How can a small helical protein cover a surface where acidic side chains, which favor water, lie beside aromatic rings, which favor burial? That is the problem posed by this site on the glutathione-dependent formaldehyde-activating enzyme from Rhodobacterales.

The target sequence: MTGGCLCGAVRFILHQRPDHIDVCHCSMCRKFSGGIELGVDADPDQIEWRGEENIQIYKSSDWAERSFCRICGSGLFWCTSGKLGDGEGFFGLCAGALDDLGDLKLTNEIYIDHKPAGYAFAGETEKKTQAEAEAIFAKPTDGGHQ

The starting design, a minibinder of 74 residues: GEEIRRVEAQIREVYRGVRETRLKIKILPLAMAMDTGSEPVEEKAEMVREYQAELRALYRELRRLRARLRELQQ

Predicted starting complex, target first:
């Protein structure tokens, strides 16, 4: 699969086909994307970049970085900060950076309680509020009862 | 035949793990940035590192299974 920014200064080849699209409705994702953040999985070892000198990184927190084209502003990817690993942390492509999404389906919408009421996606997804999303890390036996 | 179907089933299982683990890695740094959730920040950071290691292992297994599948289909 191929992709890049709007102006063409950043391009990539992804040698993997993603199998789903994730959706995040949180306010940070909304502000960065300018709308709704749609992401696809990408194995960082399966991506070949061109125009890397035009990739701008924004450290969005101590834990995460977001990238975009420094010329046209197109979003490219989200990744974990180096503080969380040896530079091979989680890597998620902005779905809009792919030239053709084909038949990929939305599967998950997290932070659904942060979504404005004025729109919704068609089709079935697993939806999680902030509390539900964050509860997946609670230990089943130690997670605040017994 | 049968081995191809077995490898294809293993690939689907690995993708399920990728999807689950990616979700955890996406949510935890967001929660840490918002200073929310039930766990202390240091524990969340360690959990993210564990999930990152798990994801790397899943991608490695996926590459191995895809290579095996190509061999079987020649």
């Amino acid at each position: 699969m191929t992709g890049g920014c709007l102006c063409g200064a950043v391009r990539f080849i992804l040698h993997q086909r993603p199998d789903h699209i994730d959706v995040c409705h949180c306010s940070m994702c909304r502000k960065f994307s300018g709308g709704i953040e749609l992401g696809v999985d990408a194995d960082p070892d399966q991506i070949e970049w061109r125009g890397e000198e035009n990739i701008q990184i924004y450290k969005s927190s101590d834990w995460a970085e977001r990238s975009f084209c420094r010329i046209c502003g197109s979003g490219l990817f989200w990744c974990t900060s180096g503080k969380l690993g040896d530079g091979e942390g989680f890597f998620g492509l902005c779905a809009g950076a792919l030239d053709d999404l084909g038949d990929l389906k939305l599967t998950n919408e997290i932070y659904i309680d942060h979504k404005p009421a004025g729109y919704a996606f068609a089709g079935e997804t697993e939806k999680k509020t902030q509390a539900e999303a964050e509860a997946i890390f609670a230990k089943p036996t130690d997670g605040g009862h017994q | 035949g049968e081995e191809i179907r077995r490898v294809e089933a293993q690939i689907r299982e690995v993708y399920r793990g990728v999807r689950e683990t990616r979700l955890k890695i996406k949510i935890l740094p967001l929660a840490m940035a918002m200073d929310t959730g039930s766990e202390p920040v240091e524990e969340k950071a360690e959990m993210v590192r564990e999930y990152q290691a798990e994801l790397r292992a899943l991608y490695r297994e996926l590459r191995r299974l895809r290579a095996r599948l190509r061999e079987l289909q020649q």

All structures and outcomes here are a model's predictions, plausible but untested by experiment. Each variant is made from the running best and compared with it, and every change is in the binder.

## Positions 15 and 22

Is Y15→R with R22→S beneficial, detrimental or neutral? Beneficial, the model predicts.

Both lie in the binder's first helix. Tyrosine 15 rests against target D19; arginine adds a salt bridge there and a hydrogen bond to the backbone of target R17. Serine 22 gives up arginine's links to target D22 and V40, but hydrogen-bonds to target D41 and stays against F90. Either change could supply the gain, and both are carried forward.

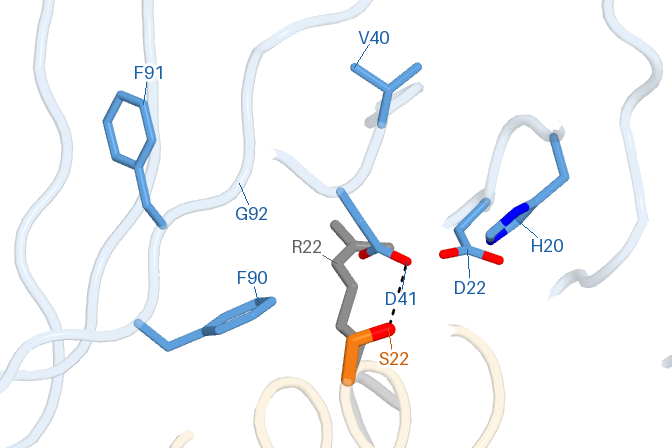
R22→S, with the old side chain gray, the new one orange, and target residues including D22, D41 and F90 blue. Only one of the repeated predictions is pictured each time, with dashes for its possible hydrogen bonds; the description keeps to bonds found in a majority of the models.

## Positions 30 and 43

Does binding get better or worse with L30→P and E43→I? Worse, by prediction.

Leucine 30 lies against target C26, C29 and Y111, and proline loses C29. Proline also lacks the backbone hydrogen that a helix uses, and here it directly follows the binder's P29. Position 43, in the second helix, has no lasting contact either way, so suspicion falls mainly on the proline. Neither change is kept.

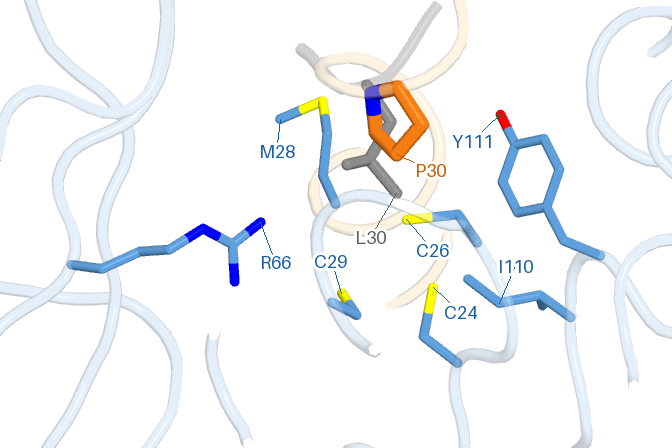
L30→P beside target C26, C29 and Y111.

## Positions 15 and 19

Is the variant with R15→K and R19→K a tighter or a looser binder? Neither; its computed affinity roughly matches the running best.

Lysine 15 keeps the salt bridge to target D19 but loses the backbone bond to target R17. Lysine 19 stays against target H20 and lets go of D19. These particular polar links appear dispensable, and the running best stands.

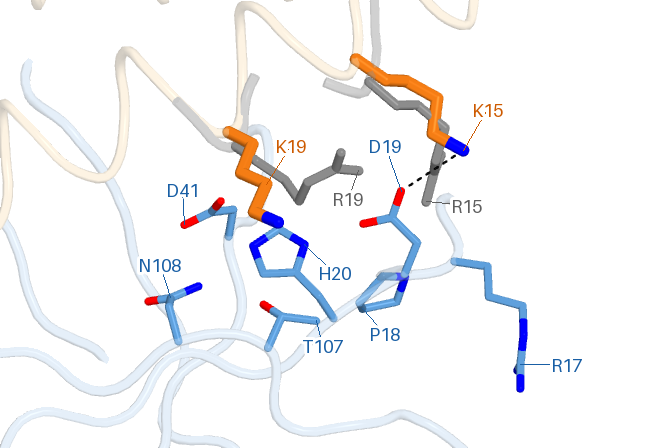
R15→K and R19→K near target R17, D19 and H20.

## Positions 15, 36 and 59

Would R15→Y, T36→E and Y59→F make a stronger or a weaker binder? Neither; it is predicted to be comparable.

Tyrosine 15 gives up the salt bridge but still touches target D19 and bonds to the backbone of R17. In the binder's loop, glutamate 36 loses threonine's hydrogen bond to target E134. Phenylalanine 59 keeps target A42 and D43 and adds Q16 and F90. The gains and losses may cancel or may all be small, and nothing is carried forward.

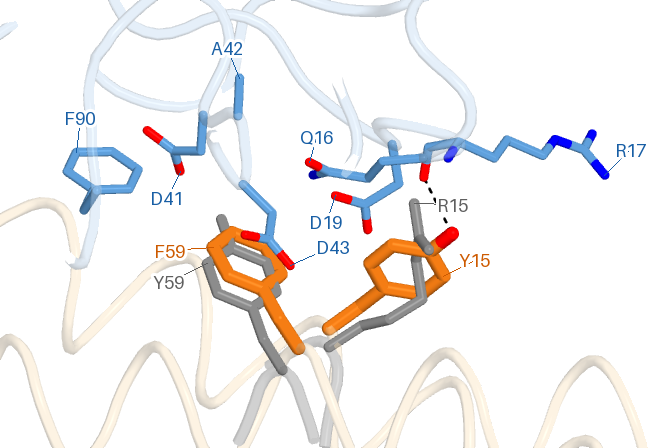
Y59→F and R15→Y with target Q16, R17, D19, A42, D43 and F90.

## Positions 15 and 22 again

Does the variant with R15→F and S22→L bind more tightly? No; predicted binding is far weaker.

The model cannot place this binder with confidence, so there are no new contacts to read. Neither new side chain can hydrogen-bond, whereas the old ones engage target R17, D19 and D41. Greasy groups facing carboxylates are a plausible cause, though the blame cannot be divided. Both changes are dropped.

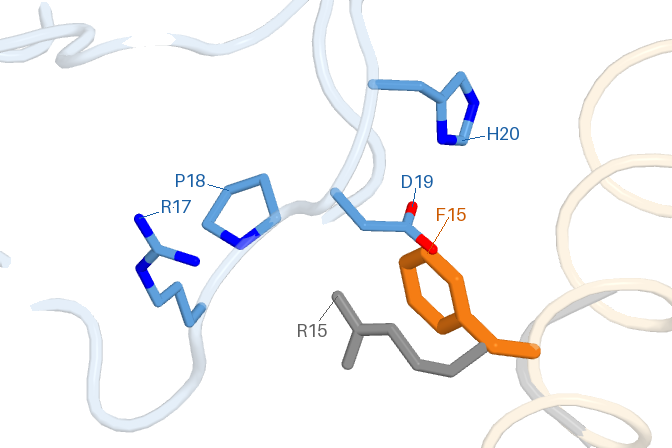
R15→F, laid onto the earlier design's pose, near target R17, D19 and H20.

## Positions 26, 34 and 43

Which label fits K26→V, M34→R and E43→M: beneficial, detrimental or neutral? Strongly detrimental, in the model.

No reliable complex emerges. In the running best, lysine 26 lies along target W78 and I110 and pairs with E37, which short, uncharged valine could hardly imitate. Methionine 34 sits among target C26, M28 and Y111, where arginine would bring charge into a largely nonpolar patch. Either could be responsible, and the variant is set aside.

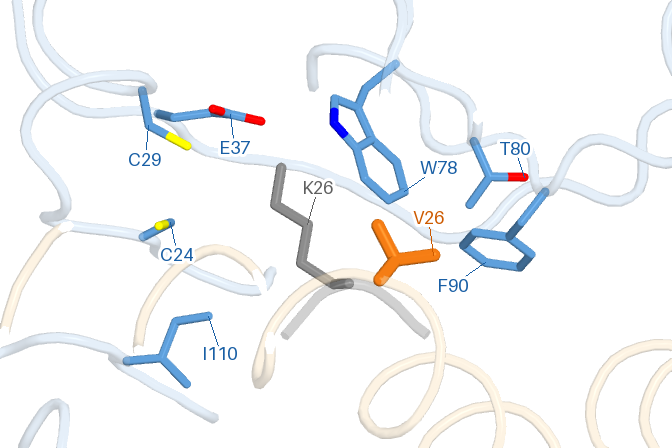
K26→V, laid onto the earlier design's pose, near target E37, W78 and I110.

## Positions 34 and 48

Can you tell whether M34→W with V48→I makes binding worse or better? Worse, the model suggests.

Isoleucine 48 touches target L84 just as valine does. Tryptophan 34 keeps target M28 and finds H114, but leaves C26 and Y111. Its rigid ring probably fits this patch less well than flexible methionine. The running best is unchanged.

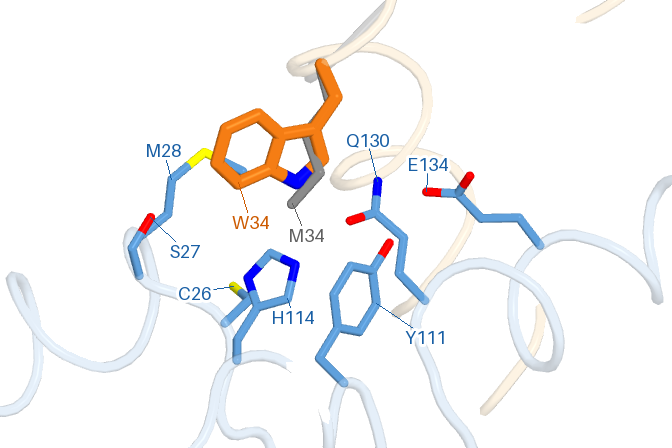
M34→W among target C26, M28, Y111 and H114.

## Position 31

Relative to the running best, is A31→M tighter or looser? Tighter, as computed.

Alanine 31, in the first helix, reaches only target E134. Methionine keeps that contact and extends to the ring of target F137. This change comes alone, so it earns the credit, probably by covering more aromatic surface. It is carried forward.

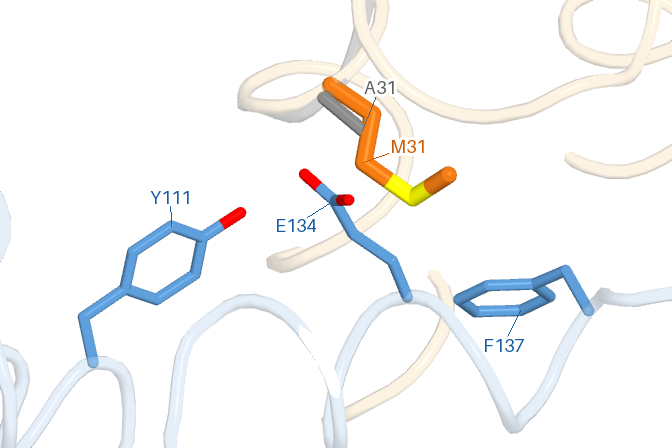
A31→M beside target Y111, E134 and F137.

## Positions 22, 31 and 32

With S22→R, M31→L and M32→Y, would you call the result stronger or weaker? Far weaker, by prediction.

The old side chains meet target D41 and F90, E134 and F137, and W63, respectively; the variant has no trustworthy placement. Arginine 22 is accommodated in the starting design, so its size alone is a poor explanation. Replacing flexible methionines with stiffer shapes may matter, but the contacts cannot settle it. None of this is kept.

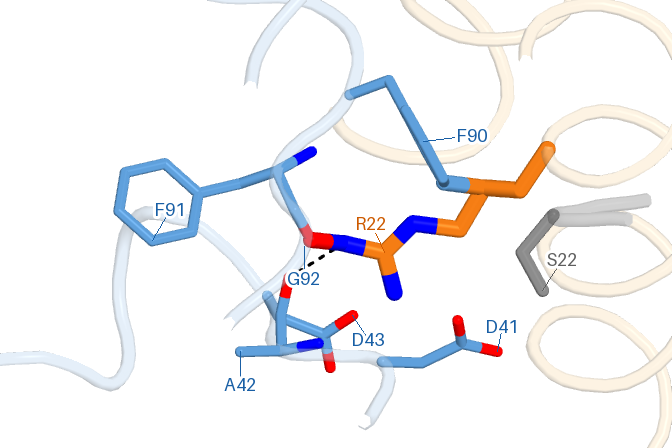
S22→R near target D41, D43 and F90.

## Positions 19, 27 and 43

Do R19→E, I27→V and E43→D tighten binding? No; it is expected to be much weaker.

Glutamate 19 gains a hydrogen bond to target N108, but loses the salt bridge to target D19 and puts negative charge near D22. Valine 27 trades target I110 for E134, and aspartate 43 loses a salt bridge that glutamate makes here with target K139. Repulsion and poorer packing may both contribute. The running best stays.

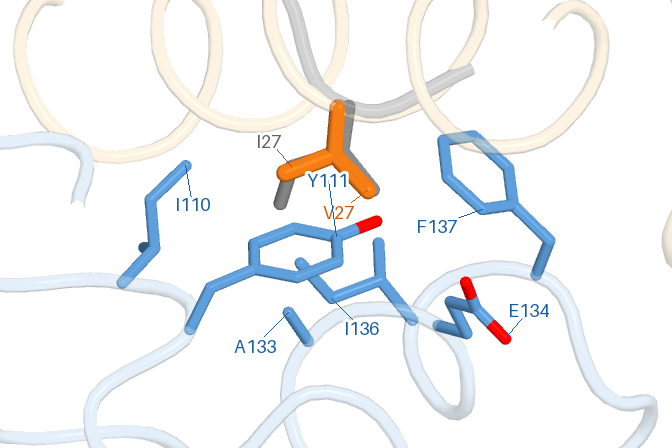
I27→V among target I110, A133, E134 and F137.

## Positions 15, 29 and 39

Are R15→Y, P29→L and E39→P together beneficial, detrimental or neutral? Beneficial, according to the model.

Proline 29 touches only target W63, whereas leucine reaches target A64, W78, T80 and F90 and should suit the first helix better. In the loop, proline 39 exchanges a backbone bond to target K139 for contact with F137. Tyrosine 15 loses the salt bridge to target D19 and bonds to the backbone of R17. Leucine looks the likeliest source of the gain, although no variant isolates it. All three are carried forward.

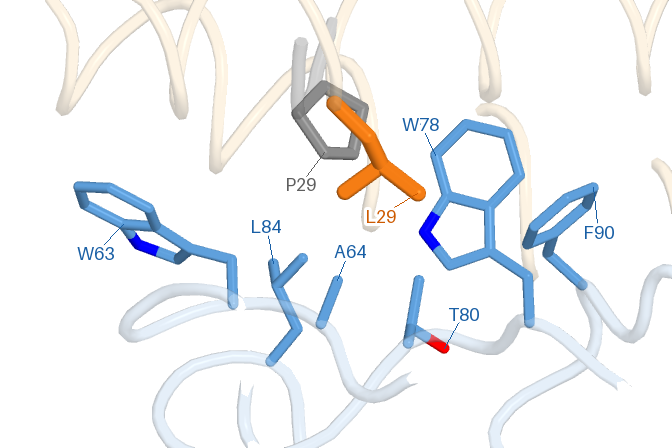
P29→L with target W63, A64, W78, T80 and F90.

## Positions 29, 55 and 59

Is binding better or worse with L29→M, L55→T and Y59→T? Much worse, the model predicts.

Methionine 29 stays in much the same patch, gaining target W63 and L84 but losing F90. In the second helix, threonine 55 also loses target F90, while threonine 59 leaves target A42 and only grazes D43. These short side chains, which also favor helices less, probably loosen that helix's hold. The changes are discarded.

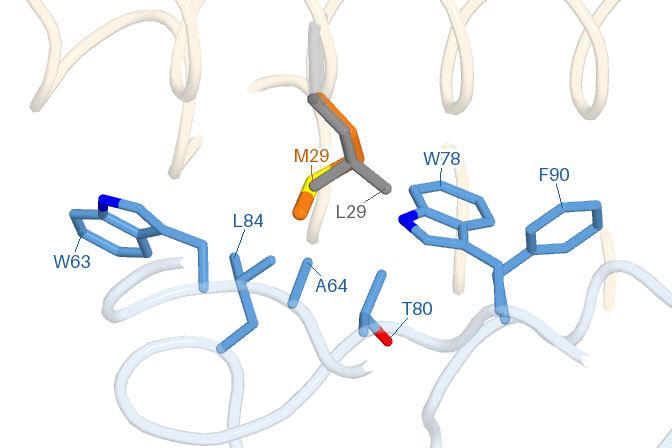
L29→M with target W63, W78, L84 and F90.

## Positions 22, 29 and 41

Do S22→K, L29→R and V41→A give a tighter or a looser binder? Far looser, as modelled.

The binder finds no convincing position on the target. Arginine 29 would carry charge into leucine's place against target W78 and F90, which seems costly. Serine's bond to target D41 and valine's contact with target W63 are also at stake, so the cause remains uncertain. Nothing is retained.

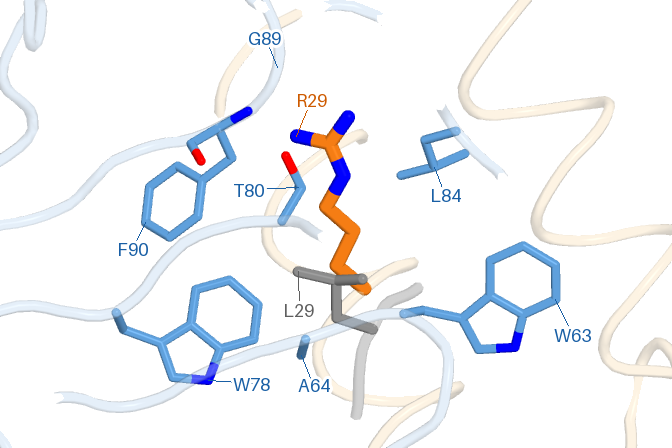
L29→R near target W63, W78, T80 and F90.

## Position 52

If Q52→M is made, is the binder stronger or weaker? Neither; predicted binding is much as before.

Glutamine 52, in the second helix, hydrogen-bonds to target T80 and the backbone of F90. Methionine forfeits those bonds but lies against target T80, E88 and G89. Packing by a side chain of similar length apparently serves about as well. Glutamine stays.

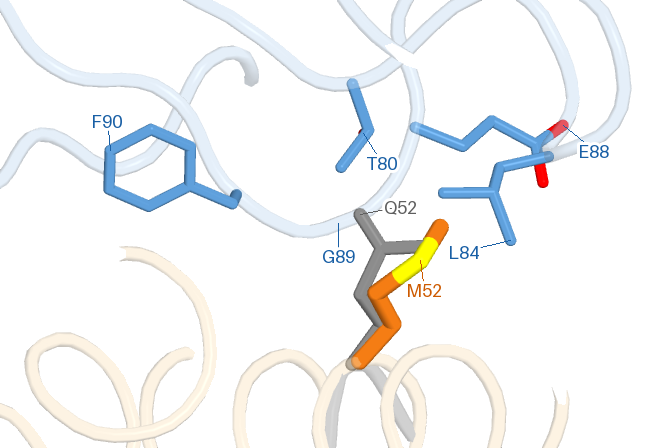
Q52→M beside target T80, E88, G89 and F90.

## Positions 29 and 55

Does the variant with L29→V and L55→F bind more tightly than the running best? No, computed binding is essentially unchanged.

Valine 29 retains only target W78 from leucine's patch. Phenylalanine 55 keeps target F90 and adds D41. The larger ring may offset the smaller valine, or leucine's extra contacts may matter less than simply having a nonpolar replacement for proline. Neither change is adopted.

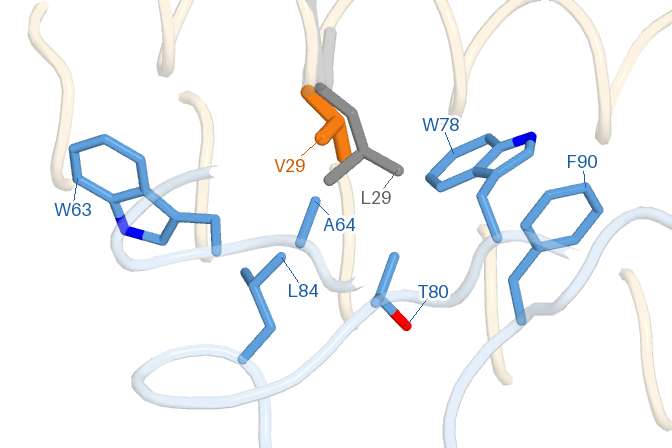
L29→V with target A64, W78, T80 and F90.

## Positions 23 and 59

How would you label L23→E with Y59→F: beneficial, detrimental or neutral? Neutral, by prediction.

Glutamate 23 still touches target I110, and its charge finds partners in a hydrogen bond to target N108 and a salt bridge to K128. That may repay the cost of shedding water. Phenylalanine 59 loses the bond to the backbone of target A42 but keeps its packing and adds target Q16, suggesting that the ring matters more than the hydroxyl. The running best holds.

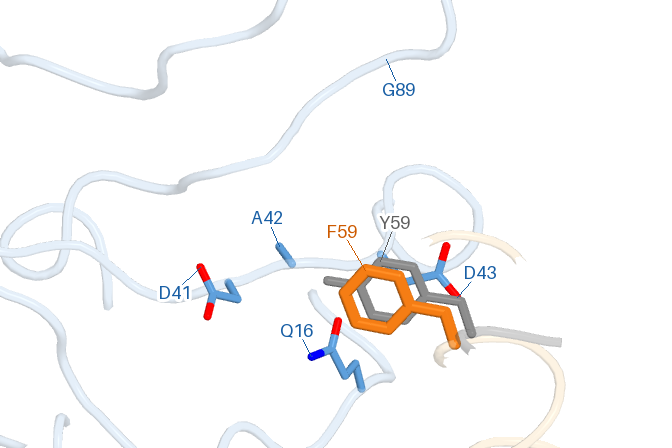
Y59→F beside target Q16, A42 and D43.

## Positions 26, 29 and 30

Does binding get worse or better with K26→E, L29→S and L30→A? Worse, the model expects.

In the running best, lysine 26 pairs with target D22 and D41; glutamate faces them with like charge, though it still lies against target W78 and F90. Serine 29 keeps only target W78, and alanine 30 only target Y111. Repulsion and lost nonpolar contact are both plausible causes, and the changes are not kept.

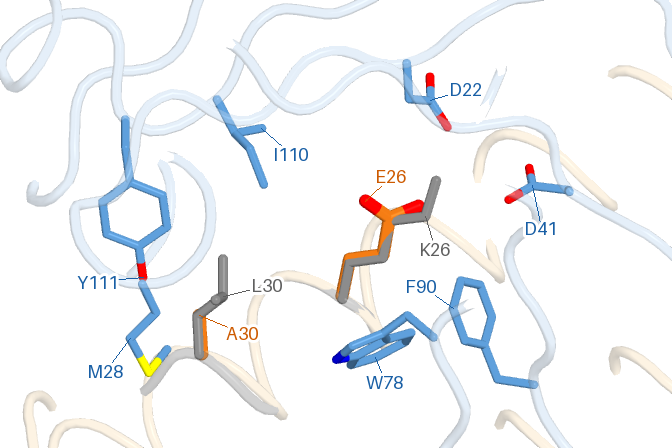
K26→E and L30→A with target D22, M28, D41, W78 and Y111.

## What this target wants

The best design overall is the variant that brings in R15→Y, P29→L and E39→P: GEEIRRVEAQIREVYRGVRETSLKIKILLLMMAMDTGSPPVEEKAEMVREYQAELRALYRELRRLRARLRELQQ

It differs from the start by R22→S, P29→L, A31→M and E39→P, with position 15 back at tyrosine. It is predicted to bind far better than the start, with a confidently modelled interface.

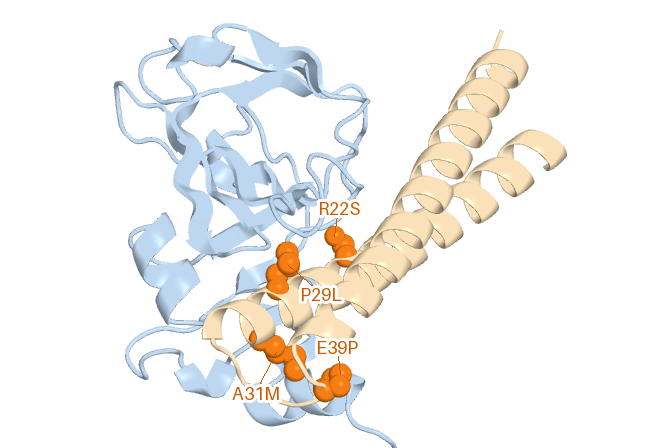
The final complex, with the target pale blue, the binder pale orange, and side chains that differ from the start as orange spheres.

The predictions favor a nonpolar core on the binder's first helix: leucine 29 against target W78 and F90, leucine 30 and methionine 34 against target M28 and Y111, and isoleucine 27 and methionine 31 against target F137. Of these, only methionine 31 is tested alone. On the second helix they favor leucine or phenylalanine at 55 and an aromatic ring at 59.

Toward the target's acidic D19, D22 and D41, they favor positive charge at binder positions 19 and 26 and serine at 22. There is latitude elsewhere in the binder: position 15 accepts tyrosine, arginine or lysine, 52 accepts methionine, and 23 accepts a glutamate that has partners.

The things to avoid are inferred from changes made in groups: negative charge at binder positions 19 or 26, arginine at 29 or 34, proline at 30, tryptophan at 34, and short polar side chains at 29, 55 or 59.